# Substitutions in an antibody Fv modelled against a MoaD/ThiS family protein

The target, a MoaD/ThiS family protein from Gammaproteobacteria: MTTVTVRIPSPLRSHADGQAELTVSGATVGEILVELARRYPALGQRLLTPEGAVRPYVNLFVGERNLNALAGLDTPLQGGEVISVLPAVAGGQRGKGIRRA

The starting Fv, with each chain numbered sequentially: VH: EVQLQESGPSLVKPSQTLSLTCSVTGDSISNYPWSWIRKFPGNKLEYMGYISADGNTYYHPSLKSRISITRDTSKNQHYLQLSSVTTEDTATYYCANLSNPYWGEGTLVTVSA VL: DIVLTQSPATLSVTPGDSVSLSCRASQSVSRTLHWYQQKSHESPRLLIKYAALLLSGIPSRFSGSGSGTDFTLSINSVETEDFGMYFCQQSKNYNQTFGGGTKLEIK

Backbone model:
Amino acid sequence: MTTVTVRIPSPLRSHADGQAELTVSGATVGEILVELARRYPALGQRLLTPEGAVRPYVNLFVGERNLNALAGLDTPLQGGEVISVLPAVAGGQRGKGIRRA
Amino acid sequence: EVQLQESGPSLVKPSQTLSLTCSVTGDSISNYPWSWIRKFPGNKLEYMGYISADGNTYYHPSLKSRISITRDTSKNQHYLQLSSVTTEDTATYYCANLSNPYWGEGTLVTVSA
Amino acid sequence: DIVLTQSPATLSVTPGDSVSLSCRASQSVSRTLHWYQQKSHESPRLLIKYAALLLSGIPSRFSGSGSGTDFTLSINSVETEDFGMYFCQQSKNYNQTFGGGTKLEIK
């Protein structure tokens, strides 16, 4: 059983019982996110479309590597990785003001 | 609304290079990893490899010496090349993103003398 | 490579029957097992992701279960449009693989 740590940015922590980090089991990034969404449906809705794709305003990192440099949701995990959930860079959000993280 | 279309020659001679194009409309190819999958006569599916959103590649080890996946972001296309083909490479070839998912219609390539 | 063995190879049923299709992996794939339907002259159609997540637009008569090495696709009350090939696919590692398929056909 492969376990990783998922870091939750401040704006989303209310959807994860206030937790900044969660331990989740899964063999790929996609499996991790689906399991996370099962445990925390409101968080999952903010991260994933109903089809299971990552929402456009969300960036995911495995360690320091952006998922876009890897196999996307099919990226395999060996255990002990940190997956960071971050808002999209360059603030595609209009009118939101200061980002909190 | 994302659509994929494979194109290329339907007949290739043994020892030649099979070359296919996947044309993508409705979104940028830089937003997704793109895979090539082939289906042999008899309905056996084989995963061939992918190119990441940033252009990094992975190839199945059994094909590694013969396969190349490349892209041209200005044309919104990605490409498959498979060198030194034999009749065992006769298959329907699909380009796909497996996660959303998006699949092309597939193109049959026959390798025959 | 992780070998996926699907059984039975052919399943002959009457519309209205309920069926289960099996996919067994040669080693654990956790829950990274996906189910496709493919009809003649069509591209594969994804039905279920991650063992049990039913995709939007797929009828609720389809369901999936399993983890590790043993997985099941269930169809409750088969309809005439359900006949065709069904494949499982694993994505646990970069060397993704597909099962050999189960043909669901009218009895």

The site spanned a target helix bearing Glu31 and Val34, a loop around Glu51, and the stretch from Asn68 to Pro76. The heavy chain met Asn68, Ala69 and Ala71, while the light chain covered the rest. All structures and binding effects here are model predictions, and experiments might disagree. Each variant was compared with its parent, the best design up to that point.

## 1. Light L53W

Light Leu53, in CDR-L2, only grazed target Val34. As a result of L53W, predicted affinity was gained. The tryptophan packed against Val34 and Gly52, its broad ring probably covering surface that leucine could not reach. This variant became the parent.

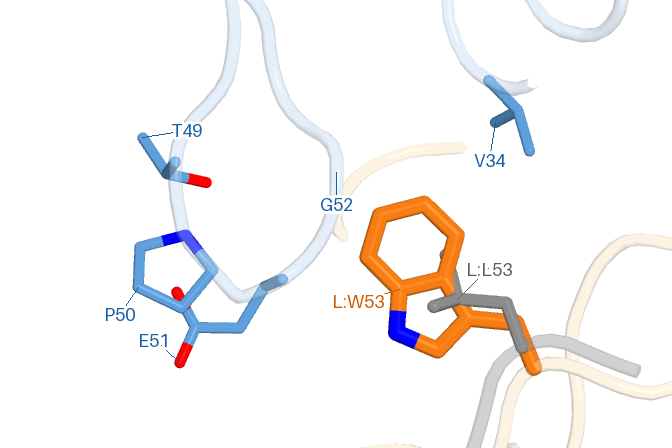
Light L53W near target Val34 and Gly52, with the old side chain gray, the new one orange and target residues blue. Only one of the repeated predictions is pictured each time, with dashes for its possible hydrogen bonds; the description keeps to bonds found in a majority of the models.

## 2. Heavy D54S and light S30Q/Y94R

Heavy Asp54 lay against target Asn68 and Ala69, light Ser30 hydrogen-bonded to Glu31, and light Tyr94 rested on Ala71 and Pro76. Per the model, binding moved sharply downward, and the parent was kept.

The pose shifted. Ser54 retained only a backbone bond to Asn68, Gln30 exchanged Glu31 for contact with Ala27, and Arg94 reached only Pro76. Any of these losses could have contributed.

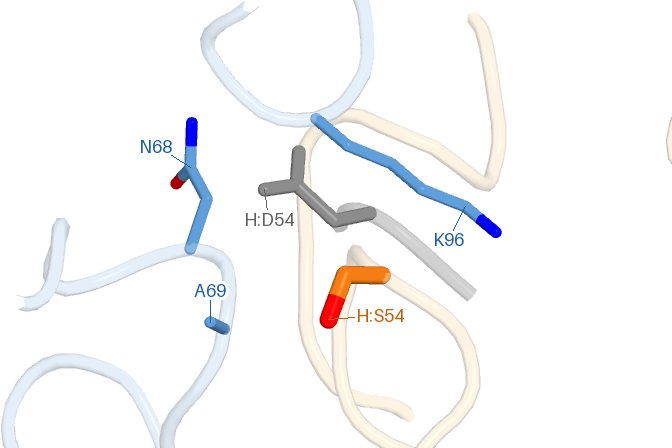
Heavy D54S beside target Asn68 and Ala69.

## 3. Heavy S30Y and light S30N/K49T

Heavy Ser30 had no steady contact, light Ser30 bonded to target Glu31, and light framework residue Lys49 bonded to the backbone of Glu51. With these substitutions, the Fv was predicted to bind far more loosely, and the variant was set aside.

No reliable pose emerged. Threonine may have been too short to replace lysine, but its effect was not isolated.

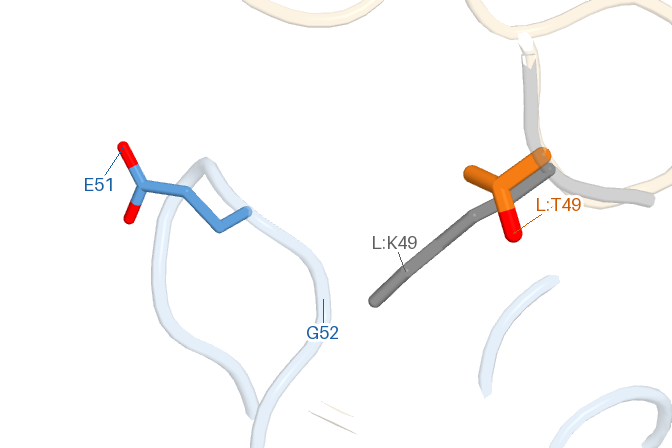
Light K49T near target Glu51 and Gly52, with the variant superimposed on the parent's pose.

## 4. Light Y94R

Light Tyr94, the CDR-L3 residue lying on target Ala71 and Pro76, was next changed alone. Owing to Y94R, the modelled complex weakened, so tyrosine stayed.

Arginine kept Pro76 but lost Ala71, and its charge probably suited this nonpolar patch poorly. The decline was smaller than in variant 2, suggesting that the other substitutions there had added a cost.

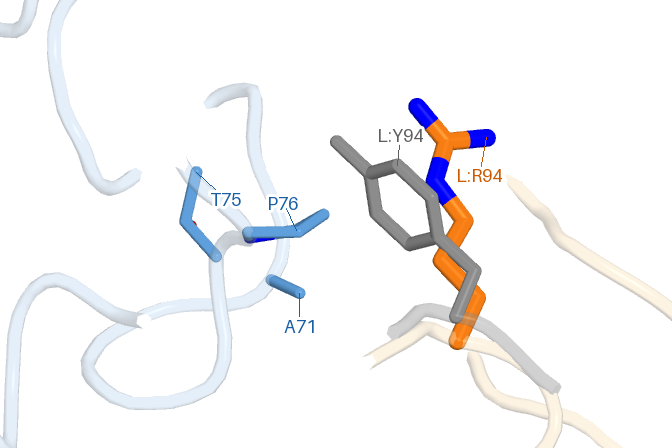
Light Y94R beside target Ala71 and Pro76.

## 5. Light R31P

Light Arg31, in CDR-L1, packed against target Glu31 and hydrogen-bonded to it through its own backbone. In the R31P variant, the computed association was much weaker than in the parent, which was retained.

The Fv could not be placed with confidence. Proline lacks an amide hydrogen and restricts the backbone, so it may have removed that bond and distorted the loop.

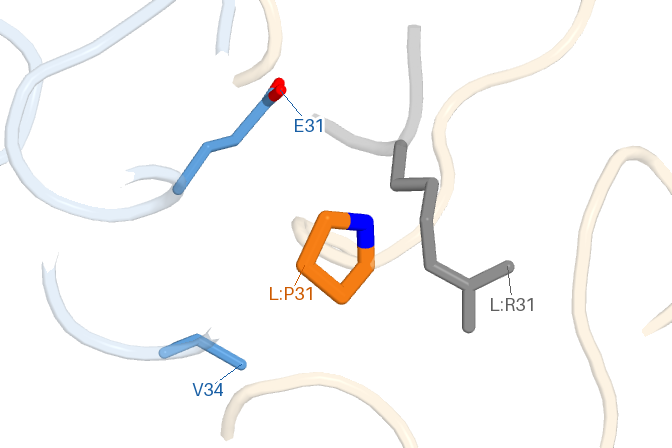
Light R31P near target Glu31 and Val34.

## 6. Heavy S30T/S52N and light W53L

Heavy Ser30 made no lasting contact, heavy Ser52 bonded to the backbone of target Asn68 and touched Ala69, and light Trp53 covered Val34 and Gly52. In silico, the combination lowered affinity and was discarded.

Neither Thr30 nor Leu53 engaged the target steadily. Asn52 bonded to the Ala69 and Leu70 backbones, but heavy Asp54 lost Asn68 and heavy Asn56 lost its bond to Ala69. Removing the tryptophan and rearranging CDR-H2 were both plausible costs.

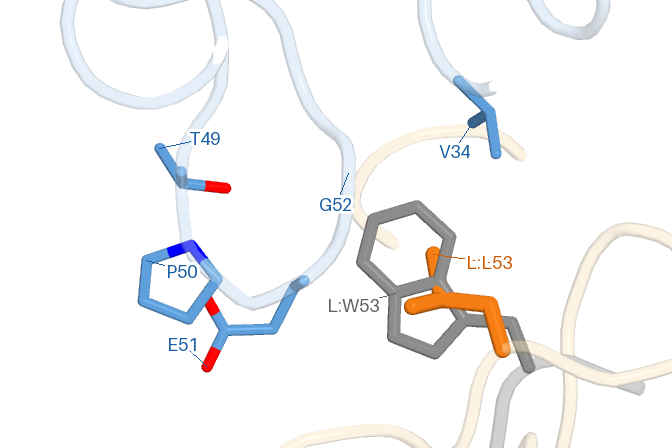
Light W53L near target Val34 and Gly52.

## 7. Heavy Y50T/S99L and light Y50F

Heavy Tyr50 packed against target Leu70 and Ala71, heavy Ser99 brushed Leu73 and Asp74, and light Tyr50 lay on Gly30, Glu31 and Val34. As a result of these substitutions, much predicted affinity was lost, and the parent stood.

Phe50 preserved the helix contacts and Leu99 remained marginal, but Thr50 lost steady contact. Removal of the heavy-chain ring was the likeliest cause, and new hydrogen bonds from heavy Tyr58 and light Thr32 evidently did not compensate.

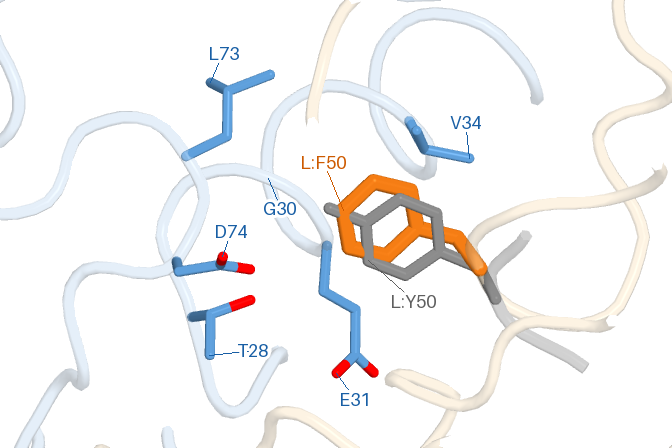
Light Y50F against target Gly30, Glu31 and Val34.

## 8. Heavy N31F and light Y94R

Heavy Asn31 had no stable partner, while light Tyr94 covered target Ala71 and Pro76. Per the model, binding fell steeply, further than with Y94R alone, and the variant was dropped.

Light Arg94 again touched only Pro76. Phe31 gained a backbone bond to Asn68 and packed against the target's own Arg94, but heavy Ser52 and Asp54 lost their hold on Asn68. The added ring may have displaced CDR-H2.

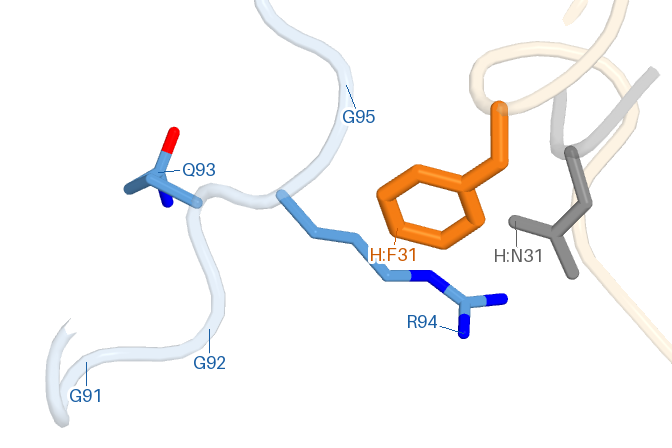
Heavy N31F near target Gln93, Arg94 and Gly95.

## 9. Light T32Y

Light Thr32 sat against target Thr28 and Glu31. Once T32Y was introduced, the Fv was expected to bind far more loosely, so the parent was unchanged.

The model found no dependable pose. Tyrosine was probably too large for the space at the start of the target helix.

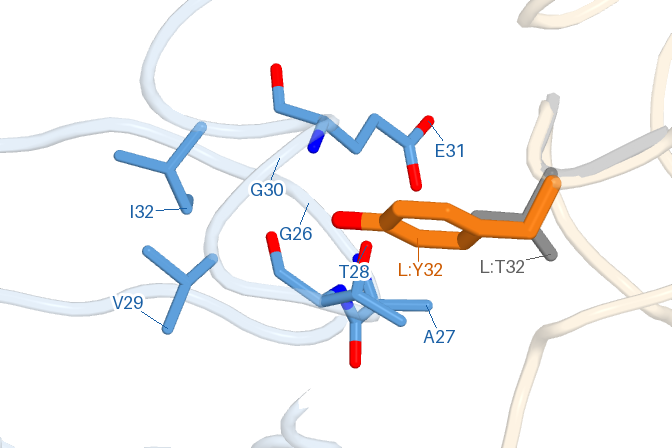
Light T32Y near target Thr28 and Glu31, with the variant overlaid on the parent's pose.

## 10. Heavy D54G and light T32S/W53L

Heavy Asp54 contacted target Asn68 and Ala69, light Thr32 contacted Thr28 and Glu31, and light Trp53 contacted Val34 and Gly52. Owing to the combined changes, the predicted complex weakened, and the variant was not kept.

Ser32 formed hydrogen bonds to Thr28 and Glu31. However, Gly54 kept only its backbone bond and Leu53 barely reached the target, so lost packing may have outweighed the polar gains.

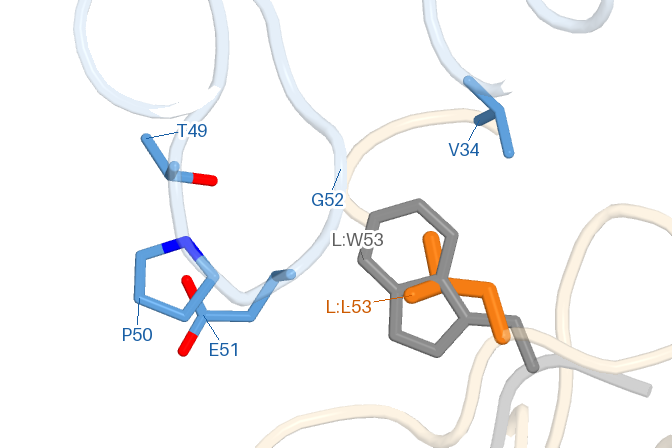
Light W53L beside target Val34 and Gly52.

## 11. Light T32S/S56A

Light Thr32 packed against target Thr28 and Glu31, and light Ser56 skimmed Glu51. In this variant, modelled binding was stronger than in the parent, and both substitutions were carried forward.

Ser32 again bonded to Thr28 and Glu31, while Ala56 packed against Pro50. Light Arg31 and Lys49 gained bonds to the Ser25 and Gly52 backbones, although heavy Ser52 lost its bond to Asn68. Shedding threonine's methyl group may have positioned the hydroxyl better, but the gain belonged to the pair.

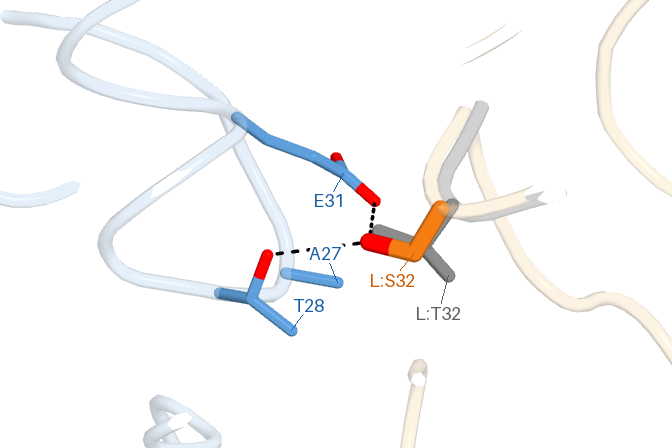
Light T32S beside target Thr28 and Glu31.

## 12. Heavy S99R and light W53L/Y94L

Heavy Ser99, in CDR-H3, now touched target Leu73. Light Trp53 packed against Val34, Ala37, Leu48 and Gly52 and bonded to the Pro50 backbone, while light Tyr94 covered Ala71 and Pro76. In silico, the substitutions raised affinity, and this variant became the parent.

Arg99 packed against Leu73 and Asp74 and formed a salt bridge with the aspartate. Leu94 kept Pro76, and heavy Ser52 regained its Asn68 bond, but Leu53 only grazed Val34 and light Ala56 left Pro50. The salt bridge plausibly outweighed the lost packing, though S99R was never tested alone.

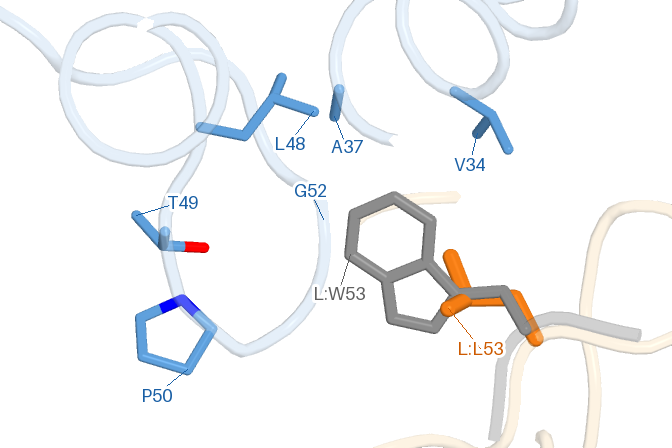
Light W53L near target Val34, Ala37, Leu48 and Gly52.

## 13. Heavy P33M/N56K and light V29T

Heavy Pro33 skimmed target Ala71 and Gly72, heavy Asn56 bonded to the Ala69 backbone, and light Val29 scarcely touched Glu31. Predicted affinity was neither appreciably gained nor lost, so the parent remained.

Met33 packed against Ala71, Lys56 lost the hydrogen bond, and Thr29 stayed peripheral. A gain and a loss may have cancelled.

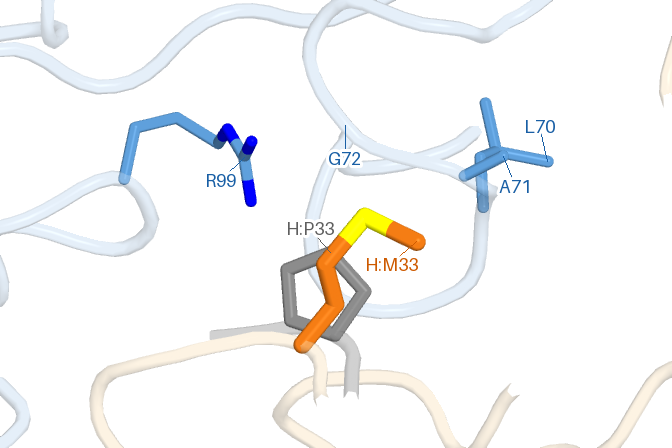
Heavy P33M near target Ala71 and Gly72.

## 14. Heavy D54E and light R31S

Heavy Asp54 lay against target Asn68 and Ala69. Light Arg31 now formed a salt bridge with Glu31, besides its backbone bond to that residue and its bond to Ser25. Per the model, binding moved little either way, and the parent was retained.

Glu54 reproduced the aspartate's contacts, whereas Ser31 kept only the backbone bond. That bond therefore seemed more important than the arginine side chain, consistent with the proline result.

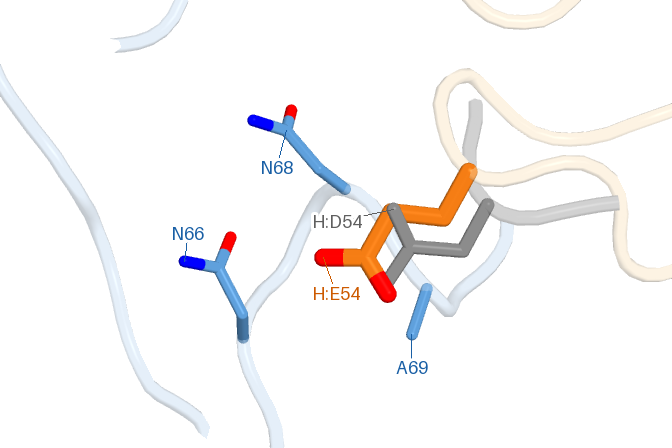
Heavy D54E beside target Asn68 and Ala69.

## 15. Heavy S52D and light R31Q

Heavy Ser52 bonded to the backbone of target Asn68 and touched Ala69, while light Arg31 engaged Ser25 and Glu31. With both replaced, the Fv was predicted to bind more loosely, and the variant was set aside.

Gln31 kept its backbone bond and packing at Glu31. Asp52 lost the Asn68 bond, and heavy Asp54 and Asn56 lost the same contacts as in variant 6. Since position 31 had tolerated serine, disruption of CDR-H2 was the likelier cause.

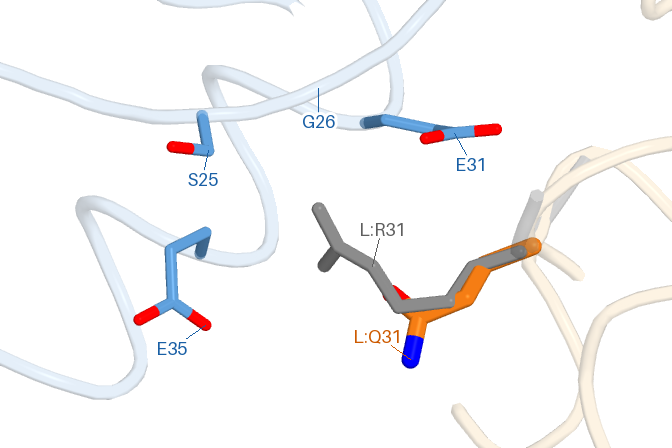
Light R31Q near target Ser25 and Glu31.

## 16. Light R31K/Y50R/K92P

Light Arg31 engaged target Ser25 and Glu31, light Tyr50 lay along Gly30, Glu31 and Val34, and light Lys92 touched Ala27. Owing to these substitutions, the computed complex weakened greatly, and the parent was kept.

No trustworthy pose was available to explain the result. Losing the ring against the helix or constraining CDR-L3 with proline seemed more disruptive than the conservative R31K.

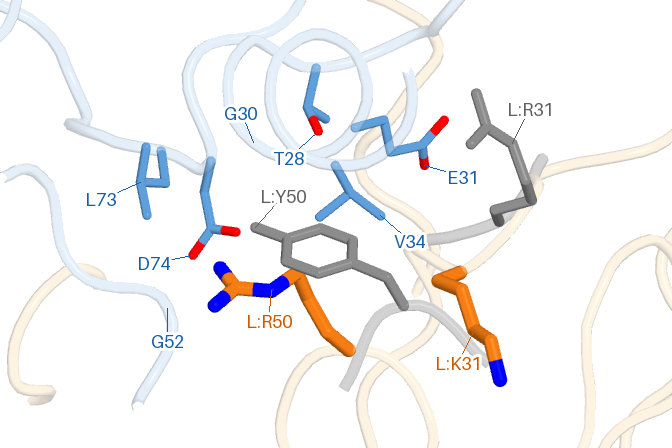
Light Y50R and R31K near target Gly30, Glu31 and Val34.

## The final design and what the target favors

The best design overall was variant 12: VH: EVQLQESGPSLVKPSQTLSLTCSVTGDSISNYPWSWIRKFPGNKLEYMGYISADGNTYYHPSLKSRISITRDTSKNQHYLQLSSVTTEDTATYYCANLRNPYWGEGTLVTVSA VL: DIVLTQSPATLSVTPGDSVSLSCRASQSVSRSLHWYQQKSHESPRLLIKYAALLLAGIPSRFSGSGSGTDFTLSINSVETEDFGMYFCQQSKNLNQTFGGGTKLEIK

It differed from the start by heavy S99R and light T32S/S56A/Y94L, light position 53 having returned to leucine. Its predicted binding was far better than the starting design's, and its interface was modelled with confidence.

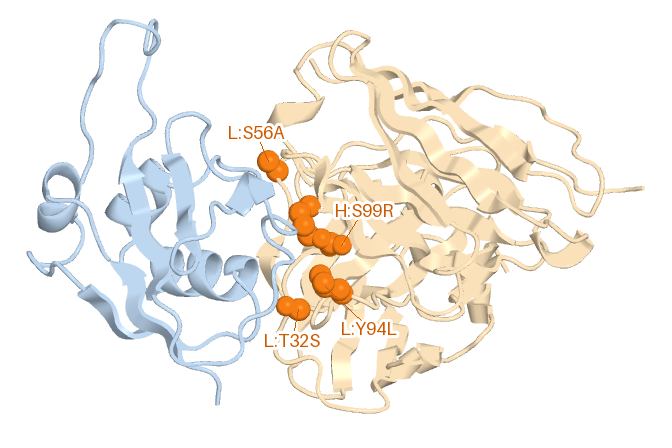
The final complex, with the target pale blue, the Fv pale orange and side chains differing from the start as orange spheres.

At target Thr28 and Glu31, the predictions favored small hydrogen-bonding residues at light 30 and 32, with a backbone amide available at light 31. Target Asp74 was well matched by heavy Arg99 and light Gln96. The best designs kept aromatic rings at light 50, against the helix, and heavy 50, against Ala71, as well as light Lys49 beside Glu51. Along Asn68 and Ala69, the model preferred serine at heavy 52 and aspartate or glutamate at heavy 54. Pro76 suited tyrosine or leucine at light 94. Tryptophan at light 53 helped on its own but was dispensable in the final combination.

The predictions argued most directly against proline at light 31, tyrosine at light 32, arginine at light 94 and phenylalanine at heavy 31. They also disfavored combinations that stripped away packing or loosened CDR-H2 from Asn68 and Ala69, even when new hydrogen bonds appeared.